Interviewer: The target is a thioesterase domain-containing protein from Alphaproteobacteria, possibly just one domain of it, and the binder is a 74-residue minibinder.

Target: MSDHAQTFLDIGMKQPSQSSQTLGFKLIEMDVKAGTARVEFAGKPEFANPTGFIQGGFLSAMLDDVMGMMAMLKVAPKSFASTIDLHVHYLRPVRIGKIEVAARITNKGPSIMFAEADLYDCRGKVSAKATSALAITPLQIKSDL

Starting design: SADEASRRRVEELVDEMLRLAAPDDEFLRNYIGEHGFIAHQPGLNAAAQQVMIDRLEELAPMVREAARRRARRQ

Folding the sequences together gives this model.
């Protein structure tokens, strides 16, 4: 147990999850078949403007992170998903504190899929909404050179 | 116990694939790592964890085959 955990850490879990770690990503629940997830994020002081409200760009990153994760899992392992666009409506200012994102894959074709997400502030009020289109690309594994 | 076995299986698959993946195949290494990160999330229910294991079990042969092809050419 500990030997495997240490090896796993030594090889590194630092890959794409670094942005998720910065945002404070914590999975609440996920249903890959349904294409849904709920994730908690940390609205950290360093993300806030001087008035104590989280800059919209960080909220957009949280929304994108969950929609992108669900899109990837929907097509893995033969393919991956790449965001084509991200549209965010900021409905209410968001204070420092816990943030929750609920995301779902709404449509999937052979080449493109669509996702939606809602962001909730620490009081549970929907404070931003997003939609995204994502391209589906076959995974290519380097076998030469 | 069952959850522990599942987490151990995820660790074994990710560790094997990262050892086998070409050192300069950064995209694949990130892809493997991202799956491992999600599969280790404490909020993952049993059904979702099984999906993650199934995906890793399906990915692993692809990585092994690429590694075998590289070994034959060396």
């Amino acid at each position: 147990m500990s030997d495997h955990a240490q090896t796993f850490l030594d090889i590194g879990m630092k890959q794409p999850s670094q942005s998720s770690q910065t945002l404070g990503f914590k999975l609440i629940e996920m249903d890959v078949k349904a294409g849904t997830a709920r994730v908690e994020f940390a609205g950290k002081p360093e993300f806030a403007n001087p008035t104590g409200f989280i800059q919209g760009g960080f909220l957009s990153a949280m929304l994108d992170d969950v929609m992108g994760m669900m899109a990837m899992l929907k097509v893995a392992p033969k393919s991956f998903a790449s965001t084509i666009d991200l549209h965010v409506h900021y409905l209410r200012p968001v204070r420092i504190g816990k943030i929750e994102v609920a995301a779902r894959i709404t449509n999937k074709g052979p080449s493109i899929m669509f996702a939606e997400a809602d962001l909730y502030d620490c009081r549970g009020k929907v404070s931003a909404k997003a939609t995204s289109a994502l391209a589906i690309t076959p995974l290519q594994i380097k076998s030469d050179l | 116990s069952a959850d522990e076995a599942s987490r151990r299986r995820v660790e074994e698959l990710v560790d094997e694939m990262l050892r086998l993946a070409a050192p300069d195949d950064e995209f694949l290494r990130n892809y493997i790592g991202e799956h491992g990160f999600i599969a280790h999330q404490p909020g993952l229910n049993a059904a979702a964890q099984q999906v993650m294991i199934d995906r890793l079990e399906e990915l692993a042969p692809m990585v092994r085959e690429a590694a075998r092809r590289r070994a034959r050419r060396q």

How does the binder sit?

Designer: Its second helix lies across a largely hydrophobic target surface that includes Met69, Met72, Leu73 and Phe80. Its third helix runs past the target's Pro77 and Ile141, and the loop after its first helix meets the target's Lys142. All the structures and binding outcomes here are computed; none is measured.

Interviewer: The binder's Asp25 rests against the target's Lys142 and hydrogen-bonds to its backbone. True or false: D25A would boost predicted affinity.

Designer: False; predicted affinity drops sharply, and the variant has no reliable placement on the target. Alanine's side chain cannot hydrogen-bond, so the loop probably loses an anchor.

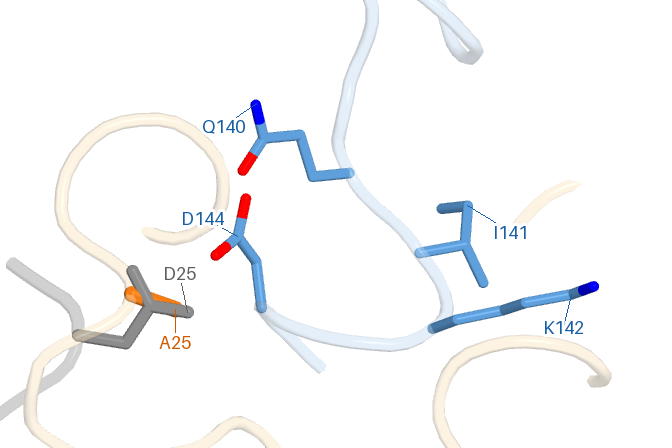
D25A beside the target's Ile141, Lys142 and Asp144, with the old side chain gray, the new one orange and target residues blue. The close-ups each come from a single predicted structure, whose polar contacts are dashed; the text follows the consensus of the predictions, so the two can differ.

Interviewer: The binder's Tyr31 touches the target's Met72, Pro77, Phe80 and Leu139, and hydrogen-bonds to the backbone of Pro77 and Ser79. Does Y31K improve modelled binding?

Designer: No, it makes modelled binding worse. Lysine only grazes Phe80. A flexible, charged chain seems a poor replacement for a ring that fills a hydrophobic site while its hydroxyl reaches the backbone.

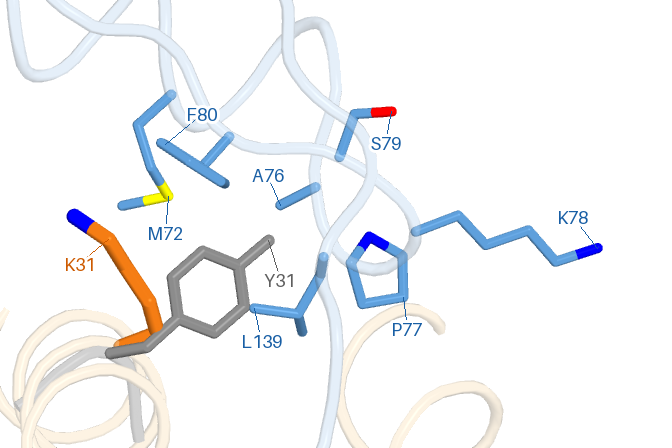
Y31K among the target's Met72, Pro77, Ser79, Phe80 and Leu139.

Interviewer: The binder's Val63 just brushes the target's Ile141. Characterise the predicted effect of V63F.

Designer: Unfavourable: predicted binding suffers. Phenylalanine makes fuller contact with Ile141, but the binder's Asp25 and Tyr31 lose their hydrogen bonds to the target's Lys142 and Pro77, respectively. The added bulk may push those anchors out of place.

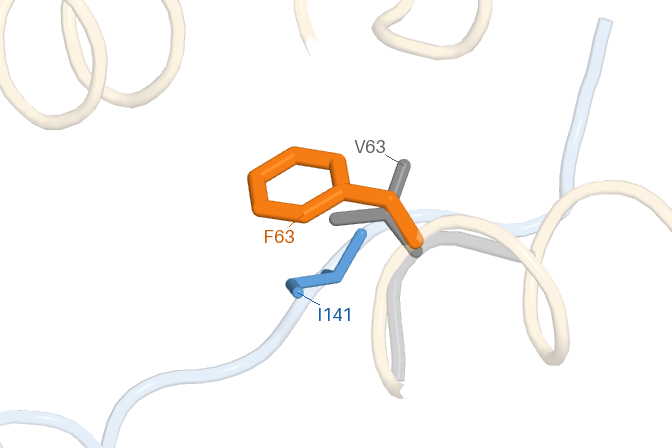
V63F next to the target's Ile141.

Interviewer: The binder's Leu59 sits against the target's Pro77. If we make L59R, do we lose predicted affinity?

Designer: Yes, it is predicted to fall steeply, with no dependable bound arrangement. Arginine probably forces a long, charged side chain into a snug nonpolar spot.

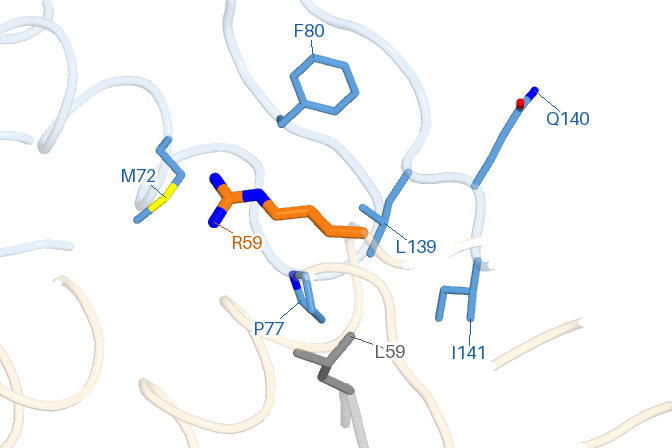
L59R overlaid on the parent sequence's pose, near the target's Pro77, Phe80 and Ile141.

Interviewer: The binder's Met62 leans on the target's Ile141. True or false: M62F would boost computed affinity.

Designer: False; computed affinity goes down. The ring meets the target's Lys78 instead, and the binder's Tyr31 loses its hydrogen bond to Pro77. Flexible methionine may fit where a rigid ring cannot.

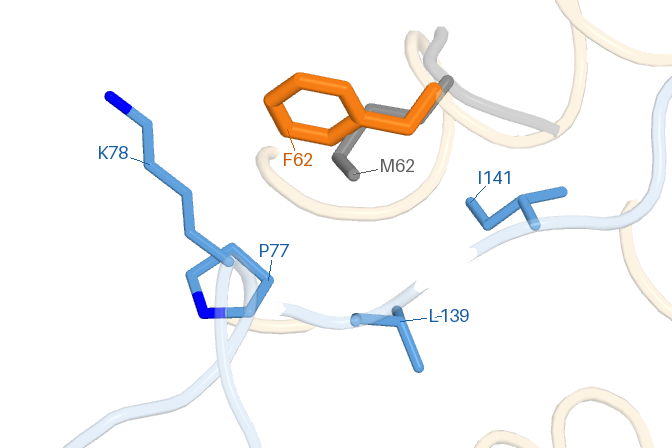
M62F with the target's Pro77, Lys78 and Ile141.

Interviewer: The binder's Phe27 contacts the target's Phe80 and Leu139, its Asn30 skims the target's Pro16, and its Tyr31 lies in the site around Pro77. Does F27I/N30Y/Y31E improve predicted binding?

Designer: No, predicted binding worsens. The new tyrosine reaches Pro16, but isoleucine keeps only Phe80, and glutamate only Met72, without the backbone hydrogen bonds. Losing Tyr31 is a plausible cause, given Y31K, though this step doesn't separate the substitutions.

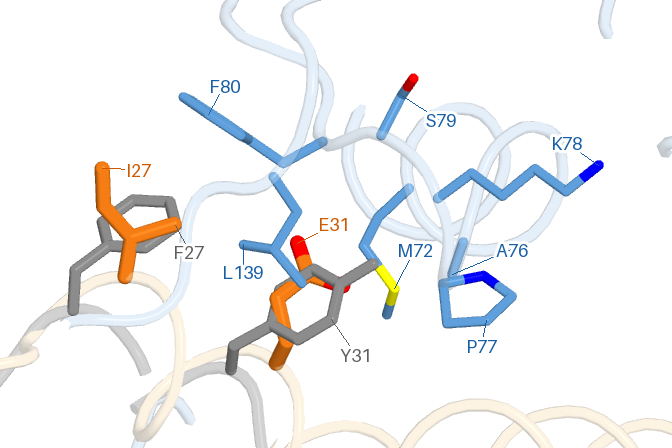
Y31E and F27I near the target's Met72, Pro77, Phe80 and Leu139.

Interviewer: The binder's Arg55 touches the target's Ala76 and hydrogen-bonds to the backbone of Leu73 and Ala76. Characterise the modelled effect of R55W.

Designer: Unfavourable: modelled binding suffers. Tryptophan spreads over the target's Val32, Leu73, Ala76 and Pro77, but the binder's Met52 loses the target's Met30, and its Leu59 loses Pro77. The large ring may crowd its neighbours away from the surface.

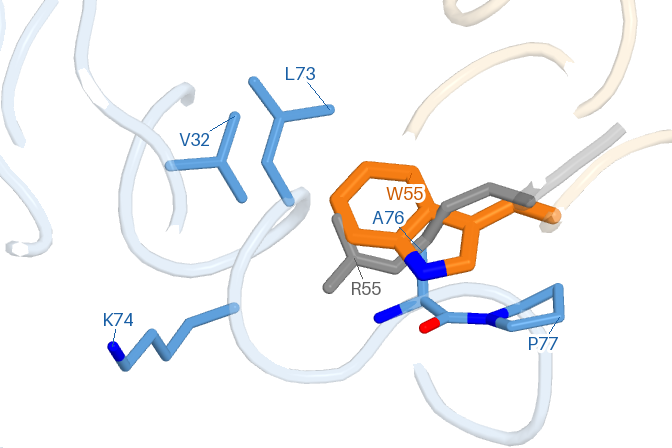
R55W against the target's Val32, Leu73, Ala76 and Pro77.

Interviewer: The binder's Pro61, in the third helix, has no lasting contact with the target. If we make P61A, do we lose predicted affinity?

Designer: No, we are predicted to gain it, and this becomes the parent sequence. Alanine makes no lasting contact either, but the binder's Met62 now reaches the target's Pro77, and its Arg69 forms a salt bridge with the target's Asp144. Proline disrupts helices, so removing it may let this one settle better.

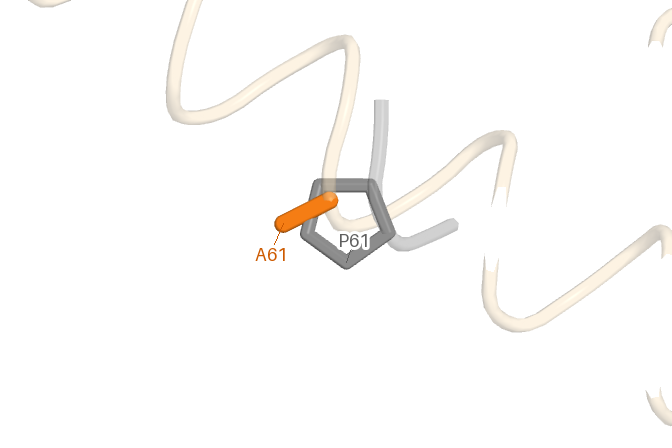
P61A, with no target residue close enough to be drawn.

Interviewer: In this parent sequence, the binder's Arg55 still hydrogen-bonds to the backbone of the target's Leu73 and Ala76. True or false: R55I would boost predicted affinity.

Designer: True, predicted affinity goes up, and R55I joins P61A in the parent sequence. Isoleucine nestles against the target's Ala76 and Pro77, while the binder's Glu58 gains a salt bridge to the target's Lys78. Both isoleucine and tryptophan give up arginine's hydrogen bonds, so size may be the difference: this spot seems to suit a compact hydrophobic group.

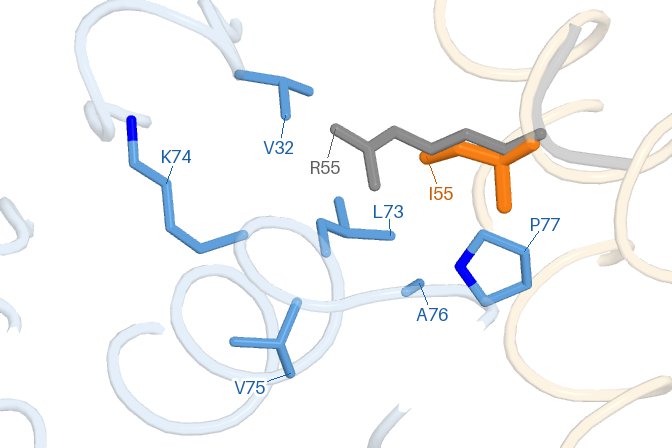
R55I beside the target's Leu73, Ala76 and Pro77.

Interviewer: The binder's Gln41 touches the target's Phe25 and Leu27 and hydrogen-bonds to the Leu27 backbone. Does Q41D improve computed binding?

Designer: No, it's roughly neutral in the predictions, so Gln41 stays. Aspartate still touches Leu27 without the hydrogen bond, suggesting that bond contributes little.

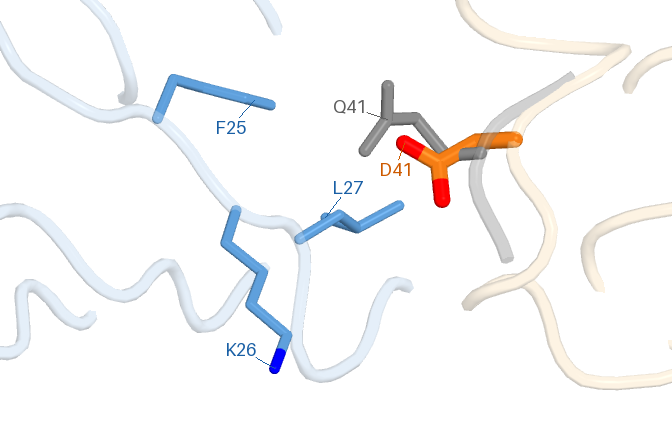
Q41D near the target's Phe25, Lys26 and Leu27.

Interviewer: The binder's Leu28, Asn30 and Arg73 meet the target's Ile141, Pro16 and Ser143, respectively, the last through a hydrogen bond. Characterise the predicted effect of L28Y/N30Y/R73I.

Designer: Unfavourable: predicted binding suffers. Tyrosine at 28 adds the target's Leu139, but the new residues at 30 and 73 hold no stable contact. The binder's Asp24 and Tyr31 also lose hydrogen bonds to the backbone of the target's Lys142 and Pro77. Those losses may outweigh the gain, though no single substitution can be blamed.

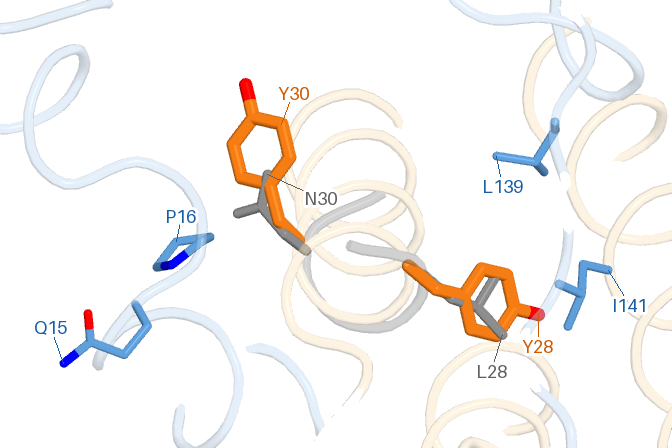
L28Y and N30Y with the target's Pro16, Leu139 and Ile141.

Interviewer: The binder's Val14 touches the target's Phe8, its Gln41 the target's Phe25 and Leu27, and its Leu59 the target's Pro77. If we make V14I/Q41L/L59F, do we lose modelled affinity?

Designer: Yes, modelled affinity falls a long way, and no trustworthy pose emerges. I suspect L59F, since arginine there is also poorly tolerated and both exceed leucine in size, but the other substitutions could contribute.

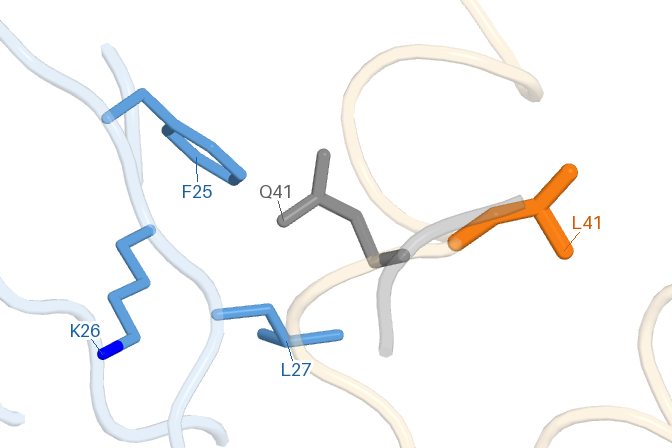
Q41L overlaid on the parent sequence's pose, by the target's Phe25 and Leu27.

Interviewer: The binder's Val51 rests on the target's Val32. True or false: V51A would boost predicted affinity.

Designer: False; predicted affinity stays about level, and we keep valine. Alanine still reaches Val32, so a smaller side chain appears sufficient.

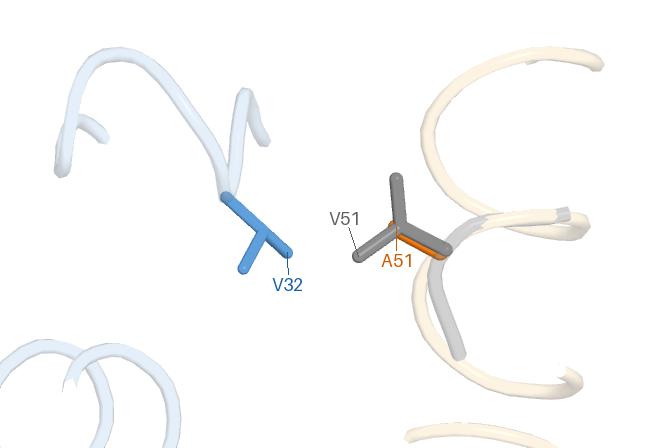
V51A facing the target's Val32.

Interviewer: The binder's His35 contacts the target's Met72 and Ala76. Does H35F improve modelled binding?

Designer: No, modelled binding is much the same, so histidine stays. Phenylalanine adds the target's Leu73, but the binder's Tyr31, Glu34 and Met52 each give up some packing. The gain and losses may cancel.

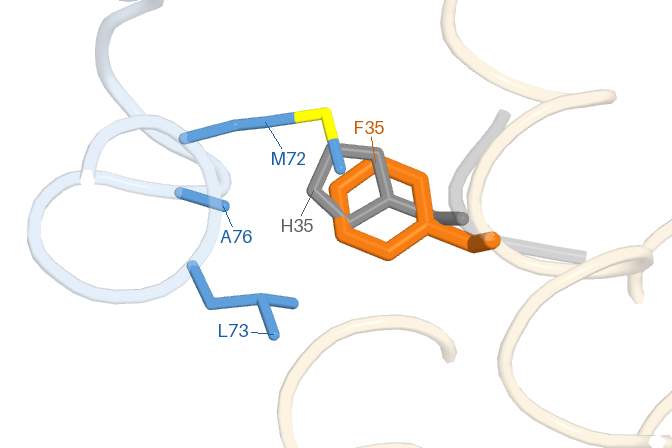
H35F with the target's Met72, Leu73 and Ala76.

Interviewer: The binder's His40 lies against the target's Phe8 and Leu9. Characterise the computed effect of H40K.

Designer: Neutral: computed binding is essentially unaltered, and the parent sequence stands. Lysine keeps no regular contact with the target, so this patch probably matters little.

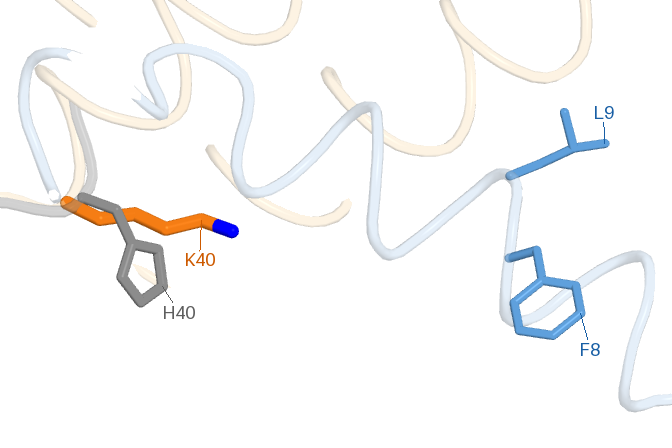
H40K near the target's Phe8 and Leu9.

Interviewer: The binder's Arg70 touches the target's Ser143 and Asp144, its Arg73 hydrogen-bonds to Ser143, and its Gln74 has no settled contact. If we make R70P/R73Q/Q74F, do we lose predicted affinity?

Designer: No, predicted affinity is roughly kept, and the substitutions aren't carried forward. Proline only grazes Ser143, and the other two stay clear of the target. The binder's Asp15 gains a hydrogen bond to the backbone of the target's Phe8. Either that compensates, or the binder's tip contributes little.

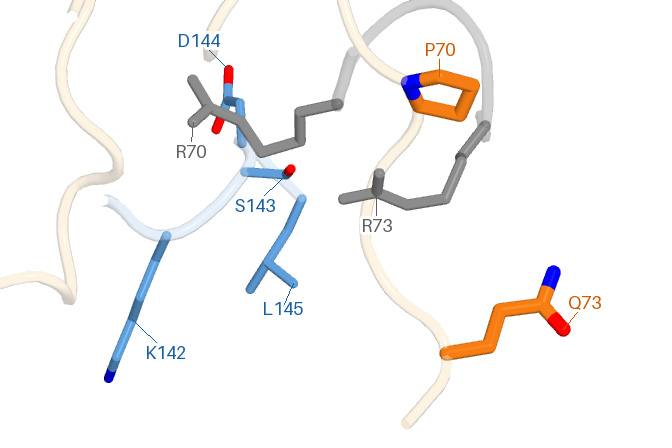
R70P and R73Q alongside the target's Lys142, Ser143, Asp144 and Leu145.

Interviewer: The binder's Ala2 has no lasting target contact, its Glu34 touches the target's Pro16 and Met72, and its Phe37 the target's Met13, Ser17, Ser20 and Phe25. True or false: A2P/E34W/F37W would boost predicted affinity.

Designer: True, predicted affinity goes up, and all three enter the parent sequence. Tryptophan at 34 keeps Pro16 and Met72 and adds the target's Met69 and Leu73. Tryptophan at 37 retains Ser17, Ser20 and Phe25, while proline stays off the interface. Replacing a charge with a broad ring on a hydrophobic patch is a plausible explanation, but E34W isn't tested alone.

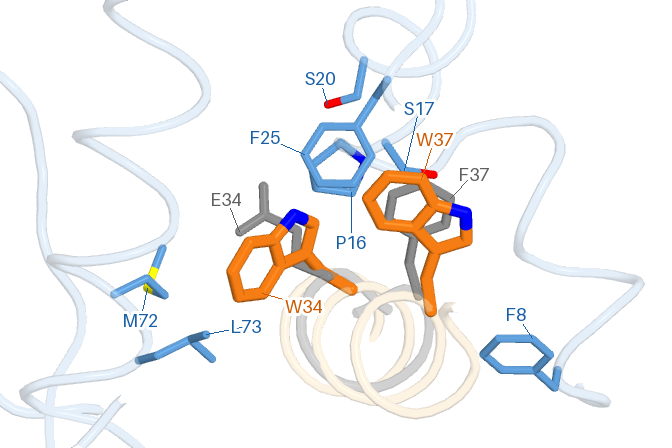
E34W and F37W among the target's Pro16, Ser17, Ser20, Phe25, Met72 and Leu73.

Interviewer: Which design is best overall?

Designer: The one carrying A2P/E34W/F37W/R55I/P61A. It is predicted to bind far better than the starting design, with a confidently modelled interface.

Final design: SPDEASRRRVEELVDEMLRLAAPDDEFLRNYIGWHGWIAHQPGLNAAAQQVMIDILEELAAMVREAARRRARRQ

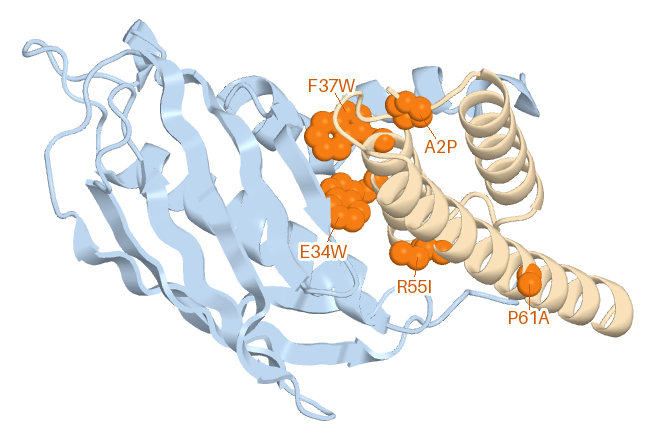
The whole final complex, with the target pale blue, the binder pale orange and side chains that differ from the start as orange spheres.

Interviewer: What does this target want from a binder?

Designer: The predictions favour hydrophobic packing held in place by hydrogen bonds to the target's backbone. On the binder, keep Asp25 for the target's Lys142, and Tyr31 for the site formed by the target's Met72, Pro77, Phe80 and Leu139. Tryptophans at binder positions 34 and 37 are favoured as part of a joint change, covering the target's Pro16, Phe25 and the Met69 to Leu73 stretch.

Along the binder's third helix, the predictions favour moderately sized hydrophobic side chains, Ile55, Leu59, Met62 and Val63, facing the target's Ala76, Pro77 and Ile141, with alanine rather than proline at 61. Binder positions 35, 40, 41 and 51 and the C-terminal tip look more forgiving. Avoid charges at 31 and 59, and bulky rings at 55, 62 and 63, where a new contact tends to come at the cost of existing ones.